# Tuning a nanobody against a RelE/StbE family toxin

The surface this nanobody covers lies near the N-terminus of a bacterial addiction module toxin of the RelE/StbE family. It spans a strand and neighbouring helices, mixing hydrophobic side chains with lysines and glutamates.

Target sequence: MLKPIHLRLFEKEVVKAKKRGKDIEKLKEVMKLLTLDGPLPPKNRNHKLKGDYVGYWECHIEPDWLLVYKKTETEIIFARTGSHSDLF

Starting nanobody: QVQLVESGGGLVQAGDSLRLSCAASGRISILAAMGWFRQALGKEREFVAVISWDDGTTYYTDSVKGRFTISRDNAKNTVYLQMNSLKPEDTAVYYCARAEIGSGVGSIDESEYNYWGQGTQVTVSS

This is the structural model for those sequences.
């Protein structure tokens, strides 16, 4: 089980998503799966990122609700969450 | 470094009330849950109560429902356990714990908790 780390920008983006009416329990469900270091279901479309986010992964909580994270051997770092246009 | 410090334990008589406090050393994320566990002498540690930091949703083990109330003060990063109508079987060391990704209903397993306090003794005499 990986130790979860929440970046400050990520936490602000979670608050923003809640204010926009997103169901934060959906986000928590995916985060818990990732913390257990198991594979995500195909519907989450998990994949590697490139460029400035080398070493990071992206998955989908909803079609246009993204979660950006990075794993080490012992930790999982939650970096960003939001719509594609807000993040990129 | 996350640190959790419990206080408010002591010796009381059956029927009395006691309020436990748990101060966190830093800000608690809206994704987190804060819980209370207890361990009686010779027994396994058991879940008592949990509060979701986001919306304050709570959940209690059956033996304390209606007697114990978990609450929070977001500004002080502090969680409380108000214990009313105490019984001798409530005698235990009470532990505060923090799950970094938790919910008021789903965070009843101690393995979900990432940080633990040192515990405070509650003794209820008959």
């Amino acid at each position: 089980m990986l130790k979860p780390i929440h970046l400050r920008l990520f936490e602000k983006e979670v608050v923003k998503a809640k204010k926009r009416g997103k169901d934060i329990e959906k986000l928590k469900e995916v985060m818990k799966l990732l913390t257990l270091d198991g594979p995500l279901p195909p519907k989450n479309r998990n994949h590697k990122l490139k460029g400035d986010y080398v070493g990071y992964w992206e998955c989908h909580i909803e079609p246009d609700w993204l979660l950006v994270y990075k794993k080490t051997e012992t930790e999982i770092i939650f970096a960003r969450t939001g719509s594609h246009s807000d993040l990129f | 470094q996350v640190q959790l410090v419990e206080s408010g334990g002591g010796l009381v008589q059956a029927g009395d009330s006691l309020r436990l406090s748990c101060a966190a050393s830093g800000r608690i994320s809206i994704l987190a849950a804060m819980g209370w566990f207890r361990q009686a002498l010779g027994k396994e540690r058991e879940f008592v109560a949990v509060i979701s930091w986001d919306d304050g949703t709570t959940y209690y083990t059956d033996s304390v429902k209606g007697r114990f109330t978990i609450s929070r003060d977001n500004a002080k990063n502090t969680v409380y356990l108000q214990m009313n109508s105490l019984k001798p079987e409530d005698t235990a060391v009470y532990y505060c714990a923090r799950a970094e990704i938790g919910s008021g209903v789903g965070s009843i397993d101690e393995s979900e908790y990432n940080y633990w306090g040192q515990g405070t003794q509650v003794t209820v005499s008959s």

Every structure, gain, loss and unchanged result here is a computational estimate, with nothing measured. Numbering runs sequentially along each chain, without an antibody scheme. Each candidate makes substitutions in the nanobody and is compared with the parent sequence, the best design so far.

## Serine 107 to threonine, asparagine 114 to leucine

Q: In CDR3, Ser107 has no steady contact and Asn114 grazes the target's Pro4. What do more hydrophobic side chains do?

A: The modelled interface improves, and this candidate becomes the parent sequence. Thr107 brushes the target's Lys32, and Leu114 its Lys3 and Pro4. Such light contacts leave the gain largely unexplained.

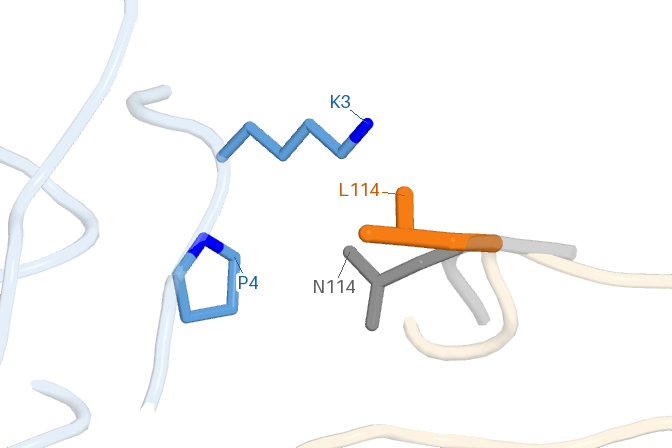
Asparagine 114 to leucine beside Lys3 and Pro4, with the old side chain gray, the new one orange and target residues blue. Each close-up shows one of several predicted models, with close polar atoms joined by dashes; the text follows the consensus of the predictions, so the two can differ.

## Glycine 102 to aspartate, serine 103 to proline

Q: Gly102's backbone hydrogen-bonds to the target's Lys28, while Ser103 skims its Glu25 and Lys28. How does a charged, stiffer loop fare?

A: Predicted affinity is lower, so the parent sequence stays. Asp102 forms a salt bridge with Lys28 and Pro103 a backbone hydrogen bond to the target's Lys32, but the nanobody's Glu112 loses its salt bridge to Lys32. The loop may need its flexibility.

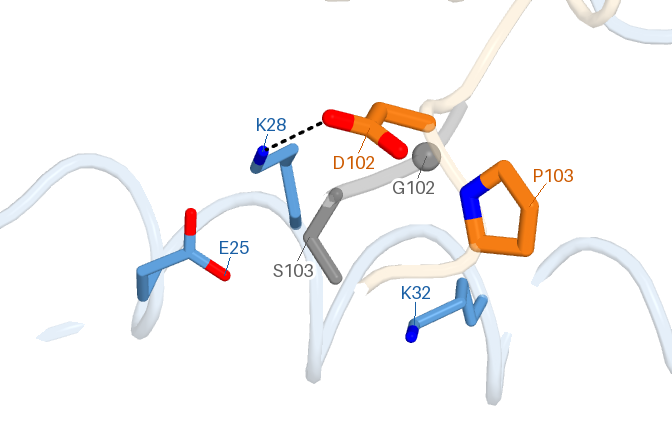
Glycine 102 to aspartate and serine 103 to proline, with target Glu25, Lys28 and Lys32.

## Serine 29 to tyrosine

Q: Ser29, in CDR1, hydrogen-bonds to the target's Glu11. What happens with an aromatic ring here?

A: This is a far better predicted binder and the new parent sequence. Tyr29 lies against the target's Ile5, His6 and Glu11 and hydrogen-bonds to the His6 backbone, as the nanobody's Arg27 now also does. Tyrosine probably fits because it spans helix and strand, burying a ring while offering a polar tip.

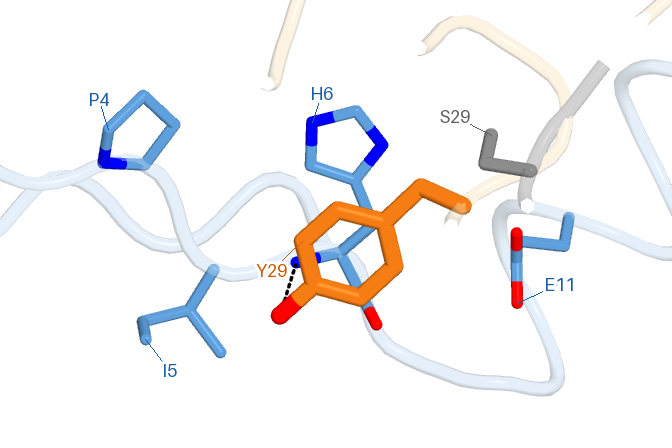
Serine 29 to tyrosine, with target Pro4, Ile5, His6 and Glu11.

## Arginine 27 to tyrosine, aspartate 54 to tyrosine, isoleucine 101 to aspartate

Q: On the target, Arg27 meets His6, Arg8 and Glu11, Asp54 grazes Lys18 and Lys28, and Ile101 nestles among Pro4, Lys28, Met31, Lys32 and Phe78. What follows from changing all three loops?

A: The combination is predicted to be very harmful and is dropped. No reliable binding arrangement emerges, so the new contacts are unknown. A charge in Ile101's greasy niche is one suspect.

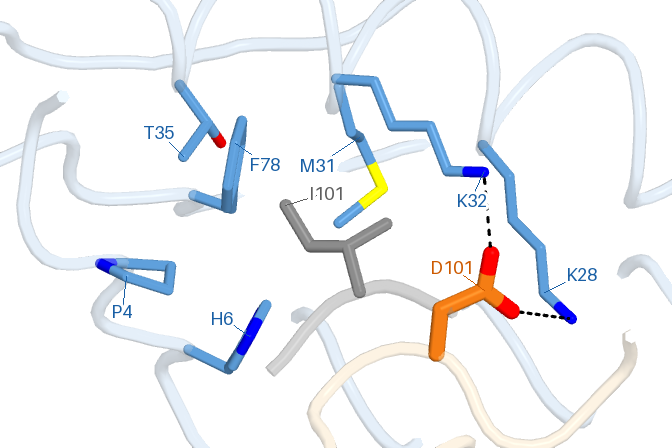
Isoleucine 101 to aspartate, with target residues including Pro4, Met31 and Phe78.

## Isoleucine 28 to leucine, tyrosine 29 to serine

Q: Ile28 makes no lasting contact, while Tyr29 links the target's His6 and Glu11. How does this pair compare?

A: The modelled interface deteriorates sharply, and Tyr29 stays. Leu28 is also unengaged, and Ser29 reaches only Glu11. Since this reverses the earlier tyrosine substitution, position 29 is the likely cause.

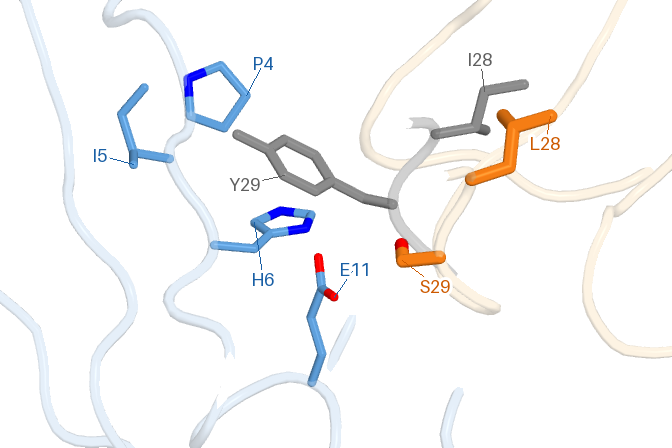
Tyrosine 29 to serine and isoleucine 28 to leucine, with target Ile5, His6 and Glu11.

## Arginine 27 to tyrosine, tyrosine 29 to histidine, serine 111 to leucine

Q: Arg27 and Tyr29 both bond to the target's His6 backbone, and Ser111 brushes its Met1. Can other side chains stand in?

A: This candidate is a much poorer predicted binder and is set aside. His29 favors the target's Glu11 and Val14, Tyr27 only grazes Glu11, and Leu111 still skims Met1. Losing CDR1's bonds to the strand probably contributes.

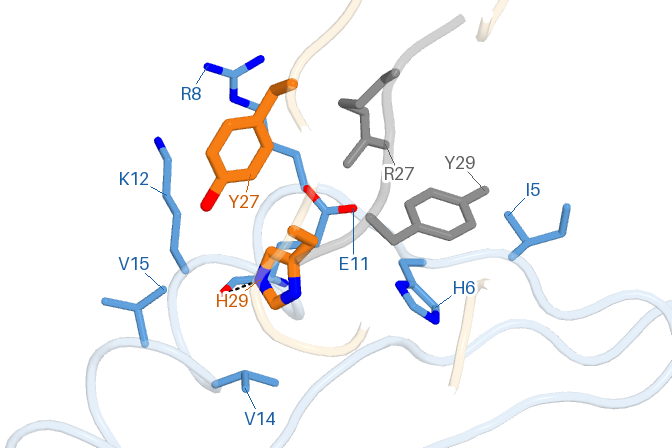
Tyrosine 29 to histidine and arginine 27 to tyrosine, with target His6, Arg8, Glu11 and Val14.

## Glycine 102 to valine, serine 103 to lysine, leucine 114 to phenylalanine

Q: Gly102 bonds to the target's Lys28, Ser103 skims its Glu25 and Lys28, and Leu114 rests on its Lys3. What does added bulk do?

A: It is expected to reduce affinity greatly, and is not kept. Val102 retains the bond, Lys103 grazes Glu25, and Phe114 adds the target's Met1. However, the nanobody's Leu31 leaves target Phe10 and Glu100 loses its bond to target His6, suggesting a disturbed fit.

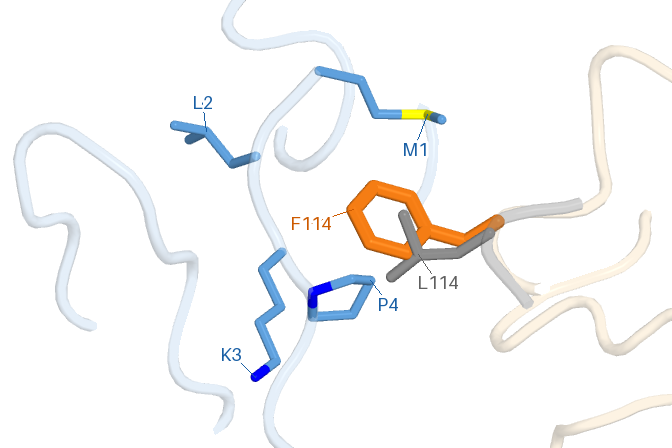
Leucine 114 to phenylalanine, with target Met1, Leu2, Lys3 and Pro4.

## Tyrosine 29 to phenylalanine, serine 111 to glycine

Q: Tyr29 bonds to the target's His6, and Ser111 lightly meets its Met1. What if each loses its hydroxyl?

A: Predicted affinity is far lower, leaving the parent sequence in place. Gly111 still brushes Met1, but Phe29 abandons the strand for the target's Glu11 and Val14. Tyrosine's hydroxyl may be what holds the ring there.

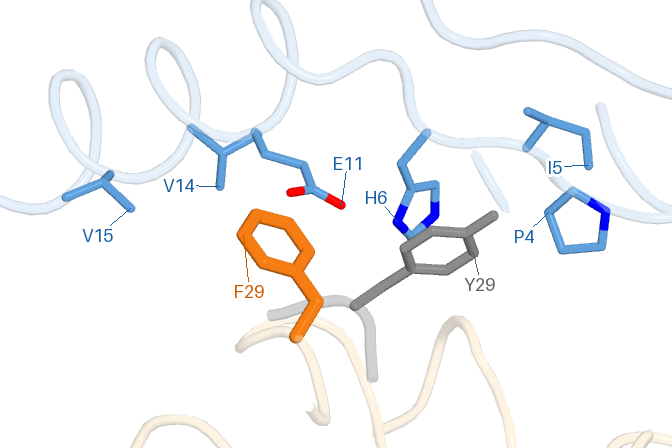
Tyrosine 29 to phenylalanine, with target Ile5, His6, Glu11 and Val14.

## Tyrosine 29 to arginine, serine 52 to alanine, serine 103 to leucine

Q: Tyr29 covers the target's Ile5, His6 and Glu11, Ser52 has no steady partner, and Ser103 skims target Glu25 and Lys28. What does this trio do?

A: The modelled interface deteriorates badly, so none is retained. Arg29 touches His6 and forms a salt bridge with Glu11, Leu103 contacts the target's Lys28, Glu29 and Lys32, and Ala52 stays idle. These additions apparently cannot replace tyrosine's backbone bond and packing.

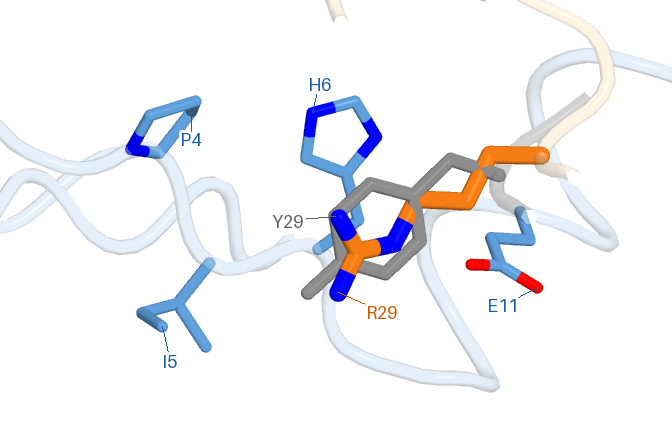
Tyrosine 29 to arginine, with target Ile5, His6 and Glu11.

## Tyrosine 29 to serine, isoleucine 101 to phenylalanine

Q: Tyr29 lies on the target's strand, and Ile101 sits by its Pro4, Met31 and Phe78. What if one shrinks and the other grows?

A: The result is a far poorer predicted binder, also discarded. Phe101 keeps isoleucine's partners and adds the target's Thr35, while Ser29 only bonds to its Glu11. Losing tyrosine could explain the drop, so phenylalanine's own effect is unresolved.

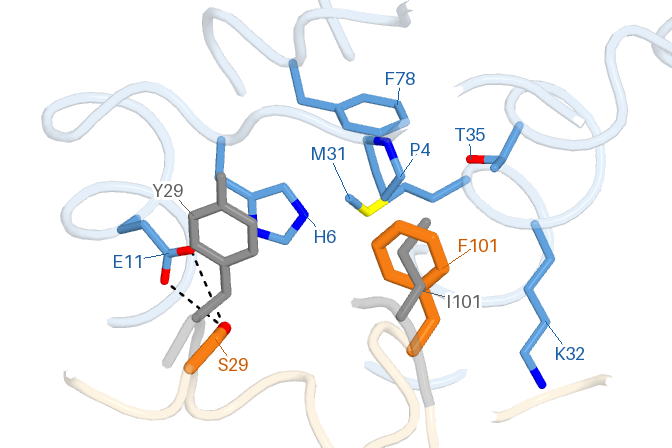
Isoleucine 101 to phenylalanine and tyrosine 29 to serine, with target His6, Glu11, Met31, Thr35 and Phe78.

## Tyrosine 29 to threonine, serine 111 to tyrosine

Q: Tyr29 engages the target's Ile5, His6 and Glu11, whereas Ser111 grazes its Met1. Does it matter where the tyrosine goes?

A: The pair is predicted to be strongly harmful and goes no further. Tyr111 merely brushes Met1, and Thr29 touches only Glu11. Threonine has a hydroxyl but probably lacks the reach.

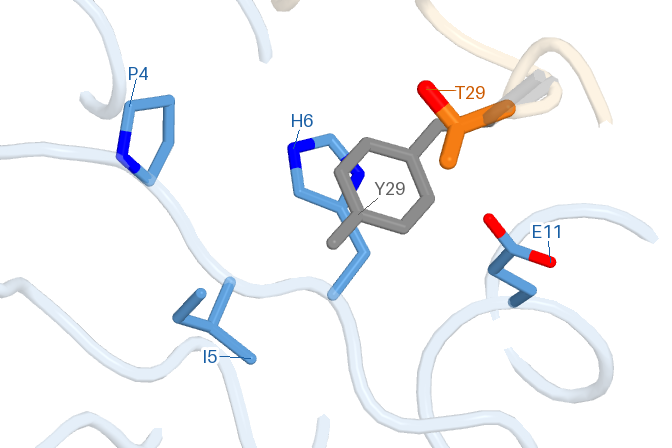
Tyrosine 29 to threonine, with target Ile5, His6 and Glu11.

## Isoleucine 101 to aspartate

Q: Ile101 contacts the target's Pro4, Met31 and Phe78, along with Lys28 and Lys32. How does an acid fare beside those lysines?

A: Predicted affinity falls steeply, and isoleucine stays. Asp101 contacts only the target's Thr35, and Tyr29 loses its hydrogen bond. The site seems to want hydrophobic packing, including against the lysines' carbon chains.

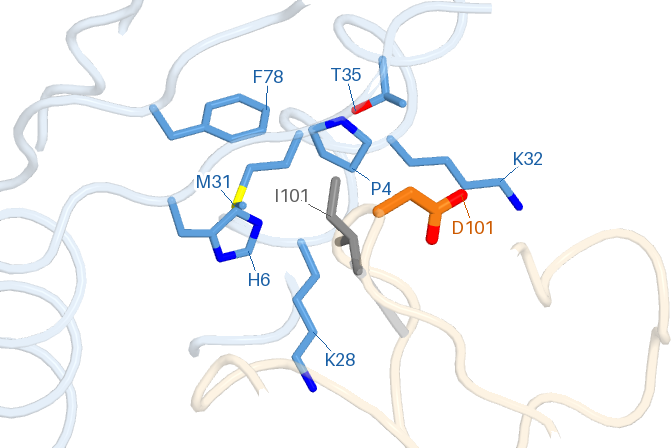
Isoleucine 101 to aspartate, with target Pro4, Lys28, Met31, Lys32, Thr35 and Phe78.

## Leucine 31 to phenylalanine, serine 111 to arginine

Q: Leu31 sits among the target's Phe10, Val14, Lys28 and Met31, and Ser111 skims its Met1. What do larger residues do?

A: They are expected to reduce affinity substantially and are left behind. Phe31 trades Phe10 for the target's Ile24 and Leu27, and Arg111 finds no steady partner. Tyr29 and Glu100 lose their bonds to target His6, perhaps because the ring displaces the loops.

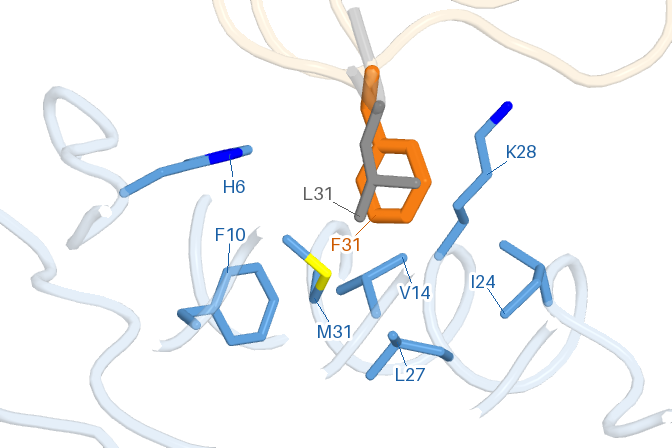
Leucine 31 to phenylalanine, with target Phe10, Val14, Ile24, Leu27 and Met31.

## Arginine 27 to asparagine, glycine 104 to aspartate, aspartate 109 to serine

Q: Arg27 bonds to the target's His6 and Glu11 but crowds its similarly charged Arg8, while Gly104 and Asp109 lack steady contacts. What does rearranging the charges do?

A: It is expected to enhance affinity, and all three enter the parent sequence. Asn27 and Ser109 make no lasting contact. Asp104 leans on the target's Glu25 and bonds to it through the backbone, despite their like charges. That contact or relief of repulsion with Arg8 may help, but neither is isolated.

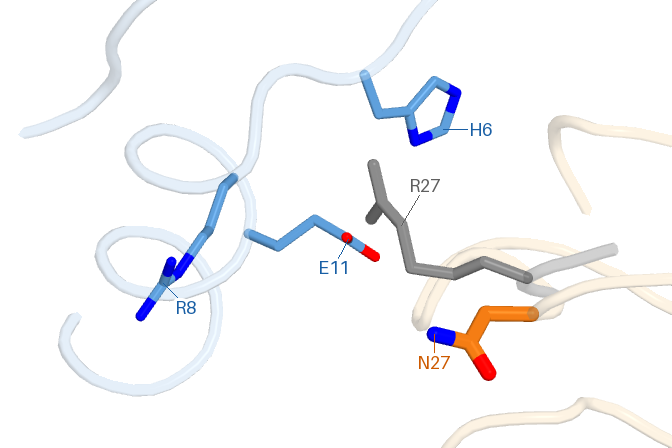
Arginine 27 to asparagine, with target His6, Arg8 and Glu11.

## Glutamate 100 to aspartate, serine 103 to glycine, leucine 114 to methionine

Q: On the target, Glu100 meets Pro4 and His6, Ser103 now hydrogen-bonds to Glu25, and Leu114 covers Met1 and Lys3. How do modest changes fare?

A: This is a poorer predicted binder, so the parent sequence stands. Asp100 keeps its contacts, but Gly103 loses the hydrogen bond and Met114 loses Met1. Either loss could contribute.

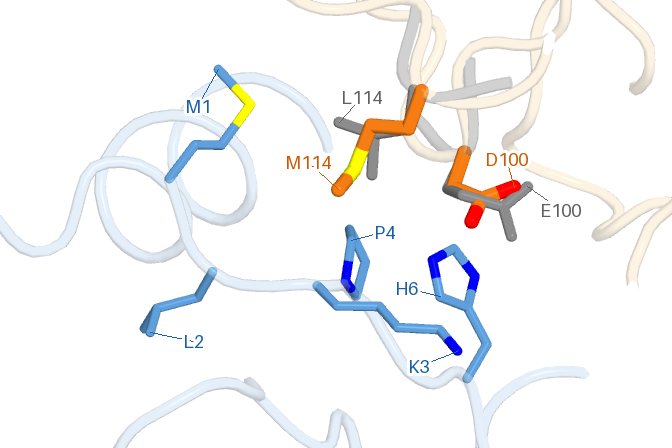
Leucine 114 to methionine and glutamate 100 to aspartate, with target Met1, Lys3, Pro4 and His6.

## Glutamate 100 to alanine

Q: Glu100 rests on the target's Pro4 and bonds to its His6 through the backbone. What does trimming the side chain do?

A: The modelled interface deteriorates markedly, and glutamate is kept. Ala100 preserves both interactions, so the contacts do not explain this. Glutamate might support the loop's shape.

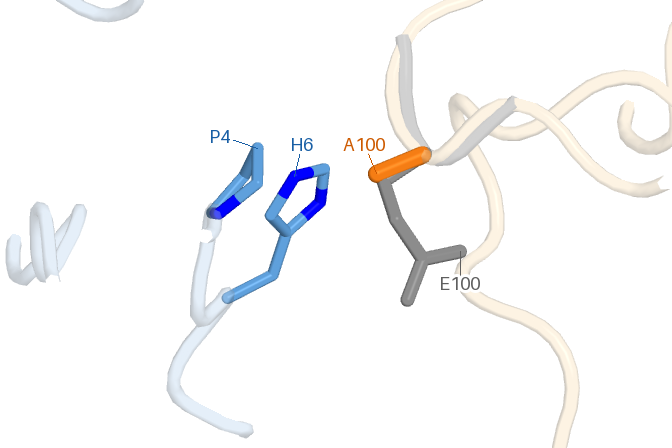
Glutamate 100 to alanine, with target Pro4 and His6.

## What this target wants

The best design carries Asn27, Tyr29, Asp104, Thr107, Ser109 and Leu114. It is a far better predicted binder than the start, with a confidently modelled interface.

Final nanobody: QVQLVESGGGLVQAGDSLRLSCAASGNIYILAAMGWFRQALGKEREFVAVISWDDGTTYYTDSVKGRFTISRDNAKNTVYLQMNSLKPEDTAVYYCARAEIGSDVGTISESEYLYWGQGTQVTVSS

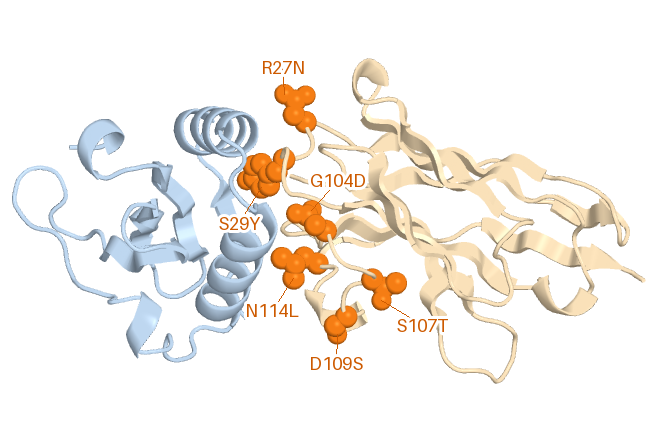
The final complex, with the target pale blue, the nanobody pale orange and side chains that differ from the start as orange spheres.

The predictions favor tyrosine at nanobody position 29, packing on the target's strand and bonding to its His6 backbone, with Ile30 alongside on target Glu11. They favor aliphatic side chains in the hydrophobic sites: Leu31 against the target's Phe10, Val14 and Met31, and Ile101 against its Pro4, Met31 and Phe78.

Around that core, they favor keeping Glu100 and a small Gly102, with Ser103 and Asp104 meeting target Glu25, Glu112 pairing with target Lys32, and Leu114 covering target Met1 and Lys3. Arginine at 27 appears dispensable.

They argue against replacing Tyr29, putting an acid at 101 or cutting Glu100 to alanine. Extra bulk at 31 or 102 also looks risky, although it is only tried alongside other substitutions.